Engineer: Which surface of the target does this binder cover?

Analyst: It covers a helical face of a group 1 truncated hemoglobin from Actinomycetes, where alanines and larger nonpolar side chains lie among charged ones. The binder is a 67-residue helical minibinder. Every structure and binding effect here is computed, not measured.

Engineer: The target sequence is: MDPTLYDALGGREAIGAAVDGLYGRLLTDPETGPVFEGIDMPRLRNHMISFLAAALGSDLVYAGRDMGDAHAGLHITDRMFDRTAAHLEAVLAQLSVPEALVERVLITIAPLRAAIVHGNALV

The starting binder is: MSRREKTRQELISQLKDAIAVVKENMSGREARELVAFLEDILSNAQNGDFSKEFFMWVRVIRRHALQ

Structure prediction before any mutation:
Amino acid sequence: MDPTLYDALGGREAIGAAVDGLYGRLLTDPETGPVFEGIDMPRLRNHMISFLAAALGSDLVYAGRDMGDAHAGLHITDRMFDRTAAHLEAVLAQLSVPEALVERVLITIAPLRAAIVHGNALV
Amino acid sequence: MSRREKTRQELISQLKDAIAVVKENMSGREARELVAFLEDILSNAQNGDFSKEFFMWVRVIRRHALQ
């Protein structure tokens, strides 16, 4: 059995490091940072860790609602999603994740854009 | 046509080629969702939206399509 992307990246501990780096970048990016004003960031980080772990093949059952629901109250555009993916690429590269694995992660999350942007998290 | 516009047209062509490869070599819901995503990216580029994120996606999908 091939390892999941979750396992290949180093499991929950590695996902946690990536998510911490991701939100550090998002908060300092002037195009994305304002979206997070007033947000309980520790709670959002925990939801993102669990969501990404499940999306990348962990057997962890994500107890919260789907990704769209976890971002309830946020206006996520195509551009916001794409910038987030670029930050994730940079974070994984900074953590020395092999380029092939980084690309597999990006391809895995790419289809989620429609659900996050067009699926209307508040419906 | 400027050098920047020629580069943009080449990247649009590369993205179209990659979409065709995905359609030829993949099937099922995951393939349809990926194609839908890529067609959205292509539409934005054809409307002049050339962010660095567009270049990232073209690079990533081309490498994926060659696998």
């Amino acid at each position: 059995m091939d390892p999941t992307l979750y396992d290949a990246l180093g499991g929950r501990e590695a996902i946690g490091a990536a998510v911490d780096g991701l939100y550090g970048r998002l908060l300092t990016d002037p195009e994305t940072g304002p979206v997070f004003e007033g947000i309980d960031m520790p709670r959002l980080r925990n939801h993102m860790i669990s969501f990404l772990a499940a999306a990348l093949g962990s057997d962890l059952v994500y107890a919260g609602r789907d990704m769209g629901d976890a971002h309830a109250g946020l206006h996520i555009t195509d551009r916001m999603f794409d910038r987030t993916a670029a930050h994730l690429e940079a974070v994984l590269a900074q953590l020395s994740v092999p380029e092939a694995l980084v690309e597999r992660v990006l391809i895995t999350i790419a289809p989620l854009r429609a659900a996050i942007v067009h699926g209307n998290a508040l419906v | 046509m400027s050098r920047r516009e020629k580069t943009r047209q080449e990247l649009i062509s590369q993205l179209k080629d990659a979409i065709a490869v995905v359609k030829e070599n993949m099937s099922g819901r995951e393939a349809r969702e990926l194609v839908a995503f890529l067609e959205d990216i292509l539409s934005n580029a054809q409307n002049g939206d050339f962010s660095k994120e567009f270049f990232m996606w073209v690079r990533v999908i081309r490498r994926h399509a060659l696998q």

The first candidate is I61N, in the binder's third helix, where isoleucine just grazes target I107. Is it predicted to be beneficial, detrimental or neutral?

Analyst: Detrimental, by a large margin. The candidate has no reliable predicted placement on the target, so its contacts can't be read. A polar amide is probably a poor neighbour for the hydrocarbon side chain of I107.

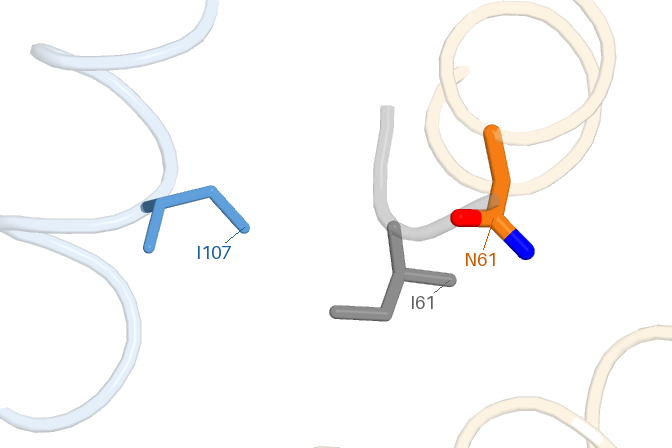
I61N is overlaid on the earlier design's pose near target I107, with the old side chain gray, the new one orange and target residues blue. The close-ups each come from a single predicted structure, whose polar contacts are dashed; the text goes by what most predictions agree on, which may be fewer bonds.

Engineer: Binder F37, in the second helix, rests against target A110 and R113. What does F37L do to the interaction?

Analyst: It is predicted to loosen it greatly, leaving no trustworthy bound arrangement. Leucine is still nonpolar, so the likely loss is the broad, flat ring, which can cover an alanine and lie along an arginine side chain.

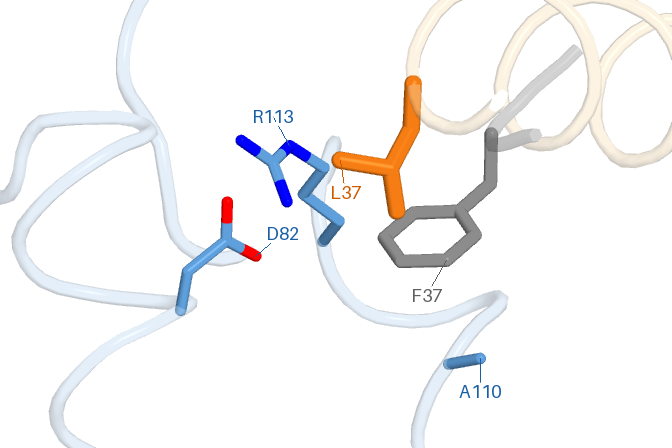
F37L is shown with target D82, A110 and R113.

Engineer: Binder M56, in the third helix, lies against target A85, A86 and E89. If M56R were the only difference from the start, would binding remain the same?

Analyst: No, predicted binding would fall sharply, and the binder's position becomes uncertain. Arginine might look like a partner for E89, but methionine also covers the alanines, which presumably offer nothing to compensate a buried charge.

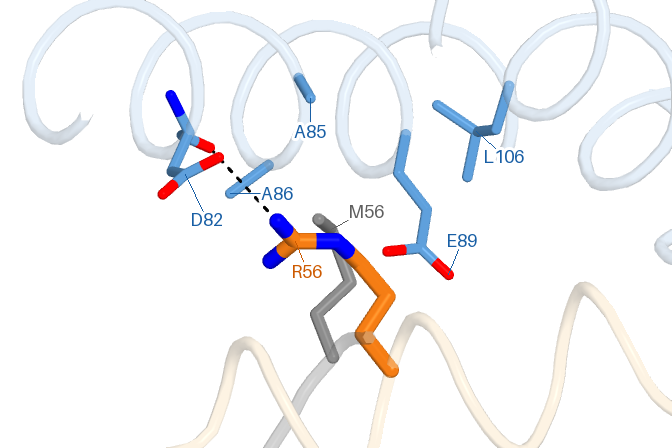
M56R is shown with target D82, A85, A86, E89 and L106.

Engineer: Does F37I, replacing the ring that meets target A110 and R113, cost us anything in binding?

Analyst: Yes, much of the predicted binding is lost, and no dependable complex emerges. Isoleucine branches close to the backbone and probably can't reproduce the reach or flat face of phenylalanine.

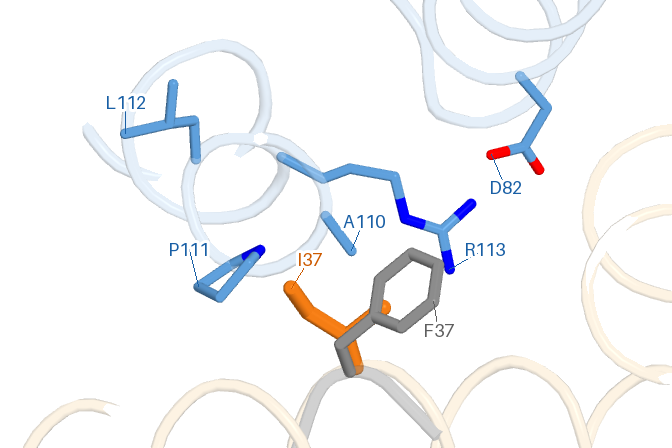
F37I is overlaid on the earlier pose beside target D82, A110, P111, L112 and R113.

Engineer: Binder R59, in the third helix, forms a salt bridge with target E89. Which label fits R59N: beneficial, detrimental or neutral?

Analyst: Detrimental in the prediction, though less severely than the previous mutations. N59 makes no lasting contact with the target, probably because it has neither the length nor the charge to pair with E89. The start remains the best design so far.

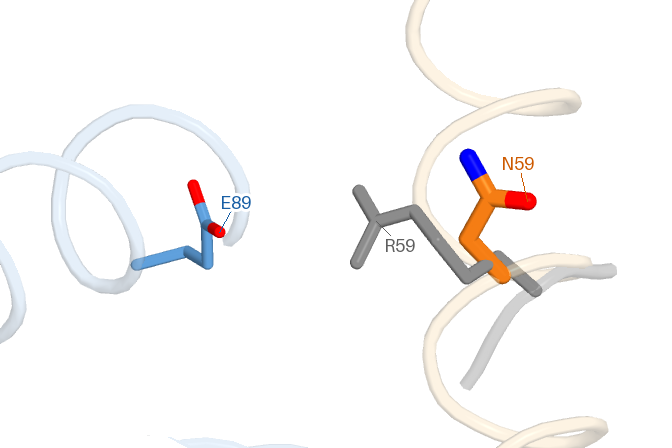
R59N is shown with target E89.

Engineer: F37D puts an acid where the binder's ring meets target A110 and R113. What happens to the interaction?

Analyst: It is predicted to loosen drastically, with no well-defined binding mode. Aspartate could in principle attract R113, but a short, charged group seems no substitute for the ring's nonpolar surface.

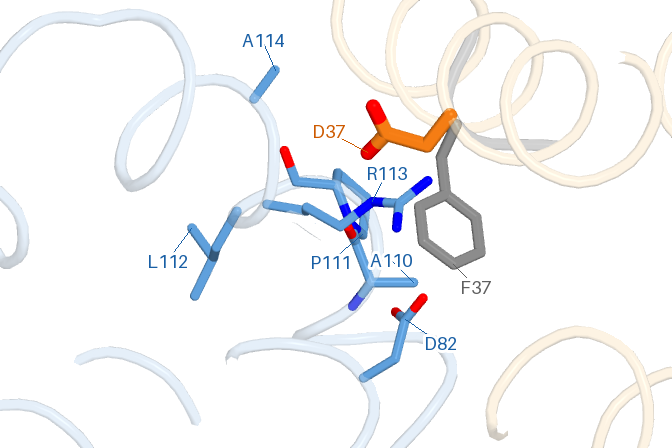
F37D is overlaid on the earlier pose near target residues including D82, A110 and R113.

Engineer: Back to binder I61 and its light touch on target I107. With I61Y as the only change, would binding stay the same?

Analyst: No, it is expected to decrease steeply. The binder can't be placed with confidence. The space beside I107 may be too tight for a bulky ring, which could hold the two surfaces apart.

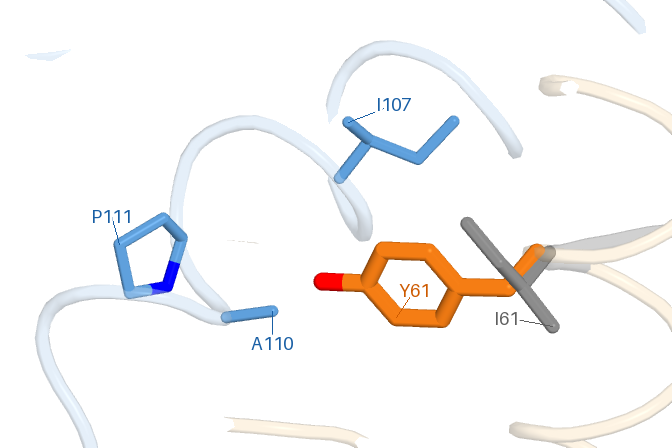
I61Y is shown with target I107, A110 and P111.

Engineer: Does I61V, at that same glancing contact with target I107, cost us any binding?

Analyst: No, it gains predicted binding, and this candidate becomes the best design so far. V61 now sits firmly against I107. Valine keeps isoleucine's branched, nonpolar character with one carbon fewer, which may let the helix settle closer. Taken with asparagine and tyrosine, it suggests a site for something small and nonpolar.

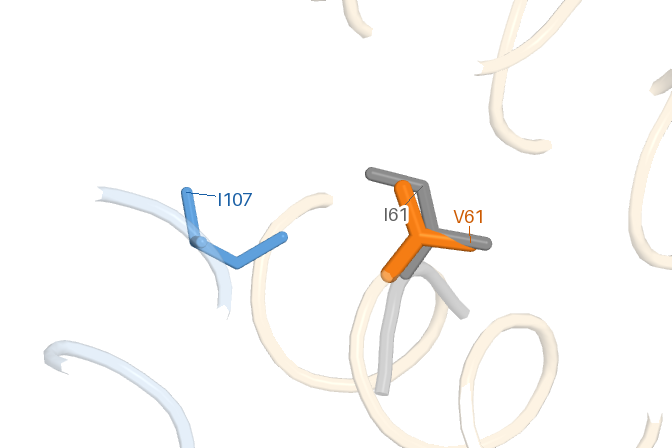
I61V is shown with target I107.

Engineer: With I61V carried forward, binder R63 in the third helix leans on target E103 and forms a salt bridge with it. Is R63P beneficial, detrimental or neutral?

Analyst: Strongly detrimental, as modelled, and no credible docked structure remains. Proline removes the positive charge and also lacks the backbone hydrogen a helix needs for its hydrogen bonding. Either could contribute.

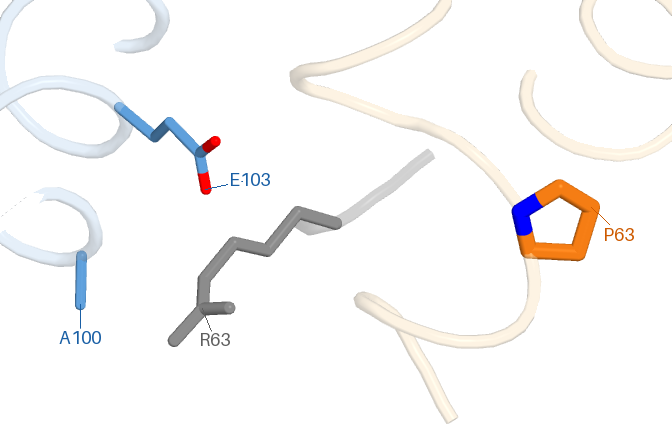
R63P is overlaid on the earlier pose beside target A100 and E103.

Engineer: F37H offers target A110 and R113 a different ring in place of the phenylalanine they touch. What does that do to the interaction?

Analyst: It loosens the predicted interaction severely, and the bound geometry is unresolved. Histidine is flat and aromatic but smaller and more polar, so a ring alone is apparently not enough.

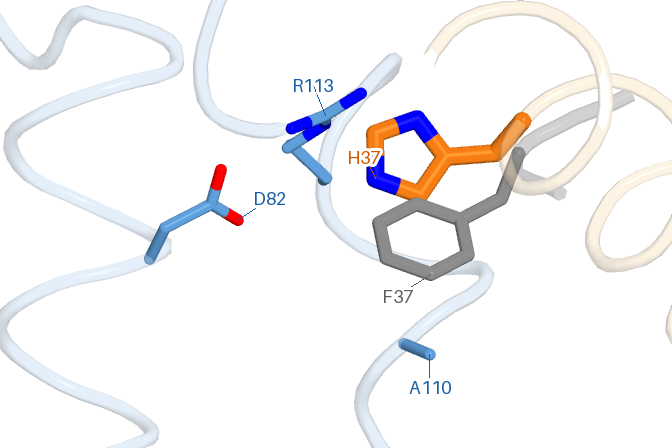
F37H is overlaid on the earlier pose beside target D82, A110 and R113.

Engineer: Binder L34, in the second helix, presses on target I107. If L34Y were the only difference from the best design so far, would binding hold steady?

Analyst: No, computed binding would drop a long way. Y34 still meets I107, binder E33 gains packing against target P111, and binder R59 gains a salt bridge to target E103. However, binder V61 loses its hold on I107. The larger ring may crowd the valine away, and the added contacts evidently don't compensate.

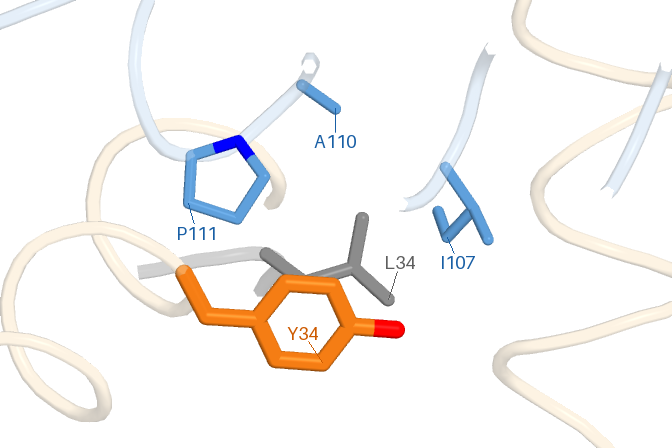
L34Y is shown with target I107, A110 and P111.

Engineer: Does R63K cost us anything, given the arginine's packing and salt bridge with target E103?

Analyst: No cost; predicted binding is about the same. K63 keeps both interactions with E103, suggesting that a long, positive side chain compatible with a helix is sufficient. With no clear gain, the best design so far keeps arginine.

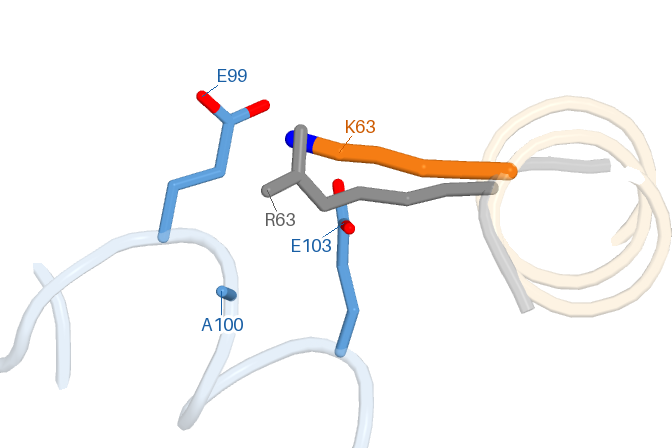
R63K is shown with target E99, A100 and E103.

Engineer: Binder E33, in the second helix, only brushes target P111. Would you call E33Q beneficial, detrimental or neutral?

Analyst: Beneficial, according to the prediction. Q33 settles against P111. Glutamine is about the size of glutamate but uncharged, so it probably gives up water more easily to lie on the nonpolar proline ring. The best design so far is now E33Q/I61V.

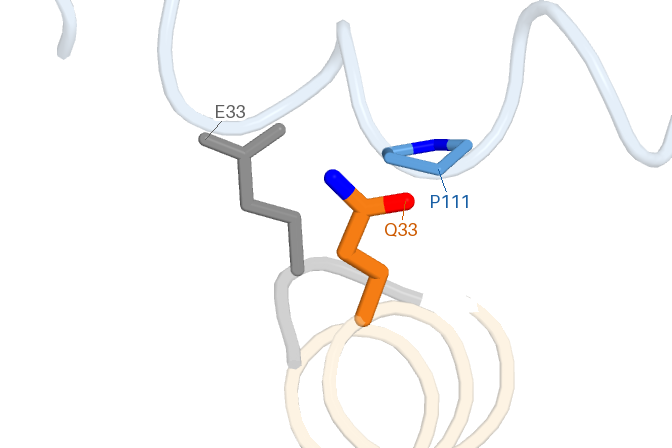
E33Q is shown with target P111.

Engineer: On that background, F37K replaces the ring against target A110 and R113 with lysine. How does the interaction respond?

Analyst: It is predicted to become far looser, with no convincing placement of the binder. Like the other replacements here, lysine lacks the broad nonpolar ring, and its charge may also repel R113.

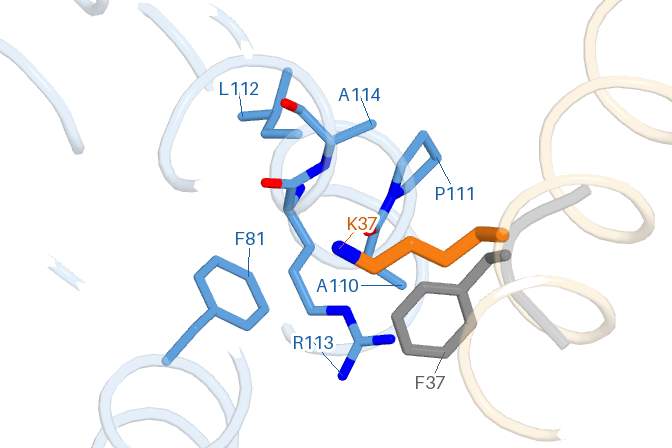
F37K is overlaid on the earlier pose near target residues including F81, A110 and R113.

Engineer: Binder D40, in the second helix, makes marginal contact with target R113. Would binding be unchanged with D40Q as the only difference?

Analyst: No, it would decrease greatly in the prediction. Q40 still only skims R113, so the contacts don't explain the drop. Losing a longer-range attraction to the arginine is one possibility. D40 stays.

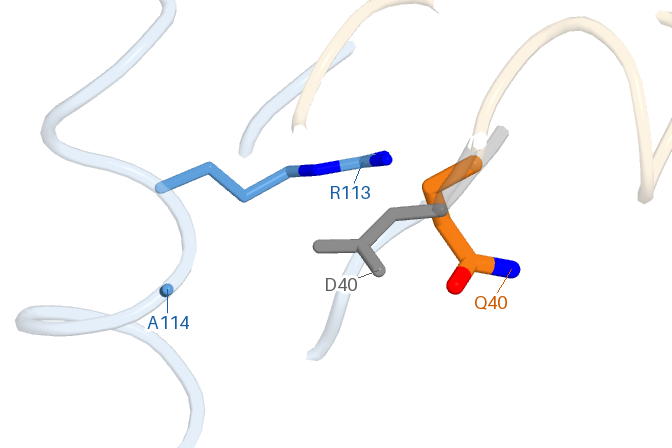
D40Q is shown with target R113 and A114.

Engineer: Its neighbour in that helix, binder I41, also scarcely reaches target R113. Does I41L cost any binding?

Analyst: No, predicted binding improves, and the mutation is kept. L41 remains at the fringe of R113, while binder R63 stops packing against target E103. Neither accounts for the gain. Leucine generally suits helices better than isoleucine and might improve the binder's own packing, but that is conjecture.

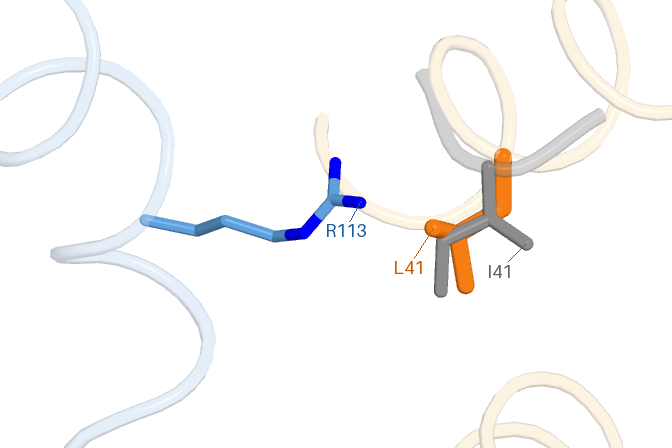
I41L is shown with target R113.

Engineer: Which design is best overall?

Analyst: E33Q/I41L/I61V, which ranks far above the start in predicted binding and has a confidently modelled interface. Its sequence is: MSRREKTRQELISQLKDAIAVVKENMSGREARQLVAFLEDLLSNAQNGDFSKEFFMWVRVVRRHALQ

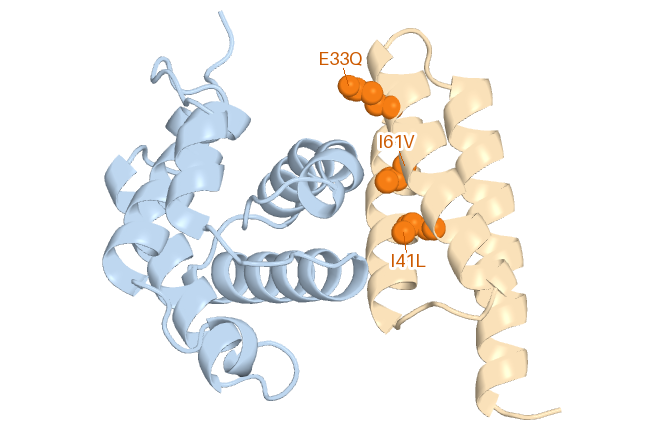
The final complex is shown with the target pale blue, the binder pale orange and the side chains changed by E33Q/I41L/I61V as orange spheres.

Engineer: So what does this target want from a binder?

Analyst: The predictions favor a closely fitted nonpolar centre. Binder position 37 wants phenylalanine against target A110 and R113, since leucine, isoleucine, histidine, aspartate and lysine all fare far worse. Target I107 is best served by leucine at binder 34 and a compact valine at 61. Methionine at 56 suits target A85 and A86, and neutral glutamine at 33 suits target P111.

In the final model, binder W57 also covers target F81, A85, L106 and A110 and hydrogen bonds to D82. Binder V60 lies against target E103, L106 and I107. Binder H64 meets target I107 and hydrogen bonds to R104, while binder N44 hydrogen bonds to target D78. No candidate varies these positions, so their importance is inferred from the structure alone.

Around that centre, the predictions favor complementary charges: arginine at binder 59 for target E89 and E103, and arginine or lysine at 63 for target E103, with the final R63 also reaching E99. Binder E53 pairs with target R83, although binder K52 puts a like charge close to that arginine, with untested effect. Aspartate at binder 40 and leucine at 41 are preferred even though both hardly touch the target.

The changes to avoid, by these predictions, are tyrosine at 34 or 61, asparagine at 61, arginine at 56, proline at 63, and loss of the charge at 40 or 59.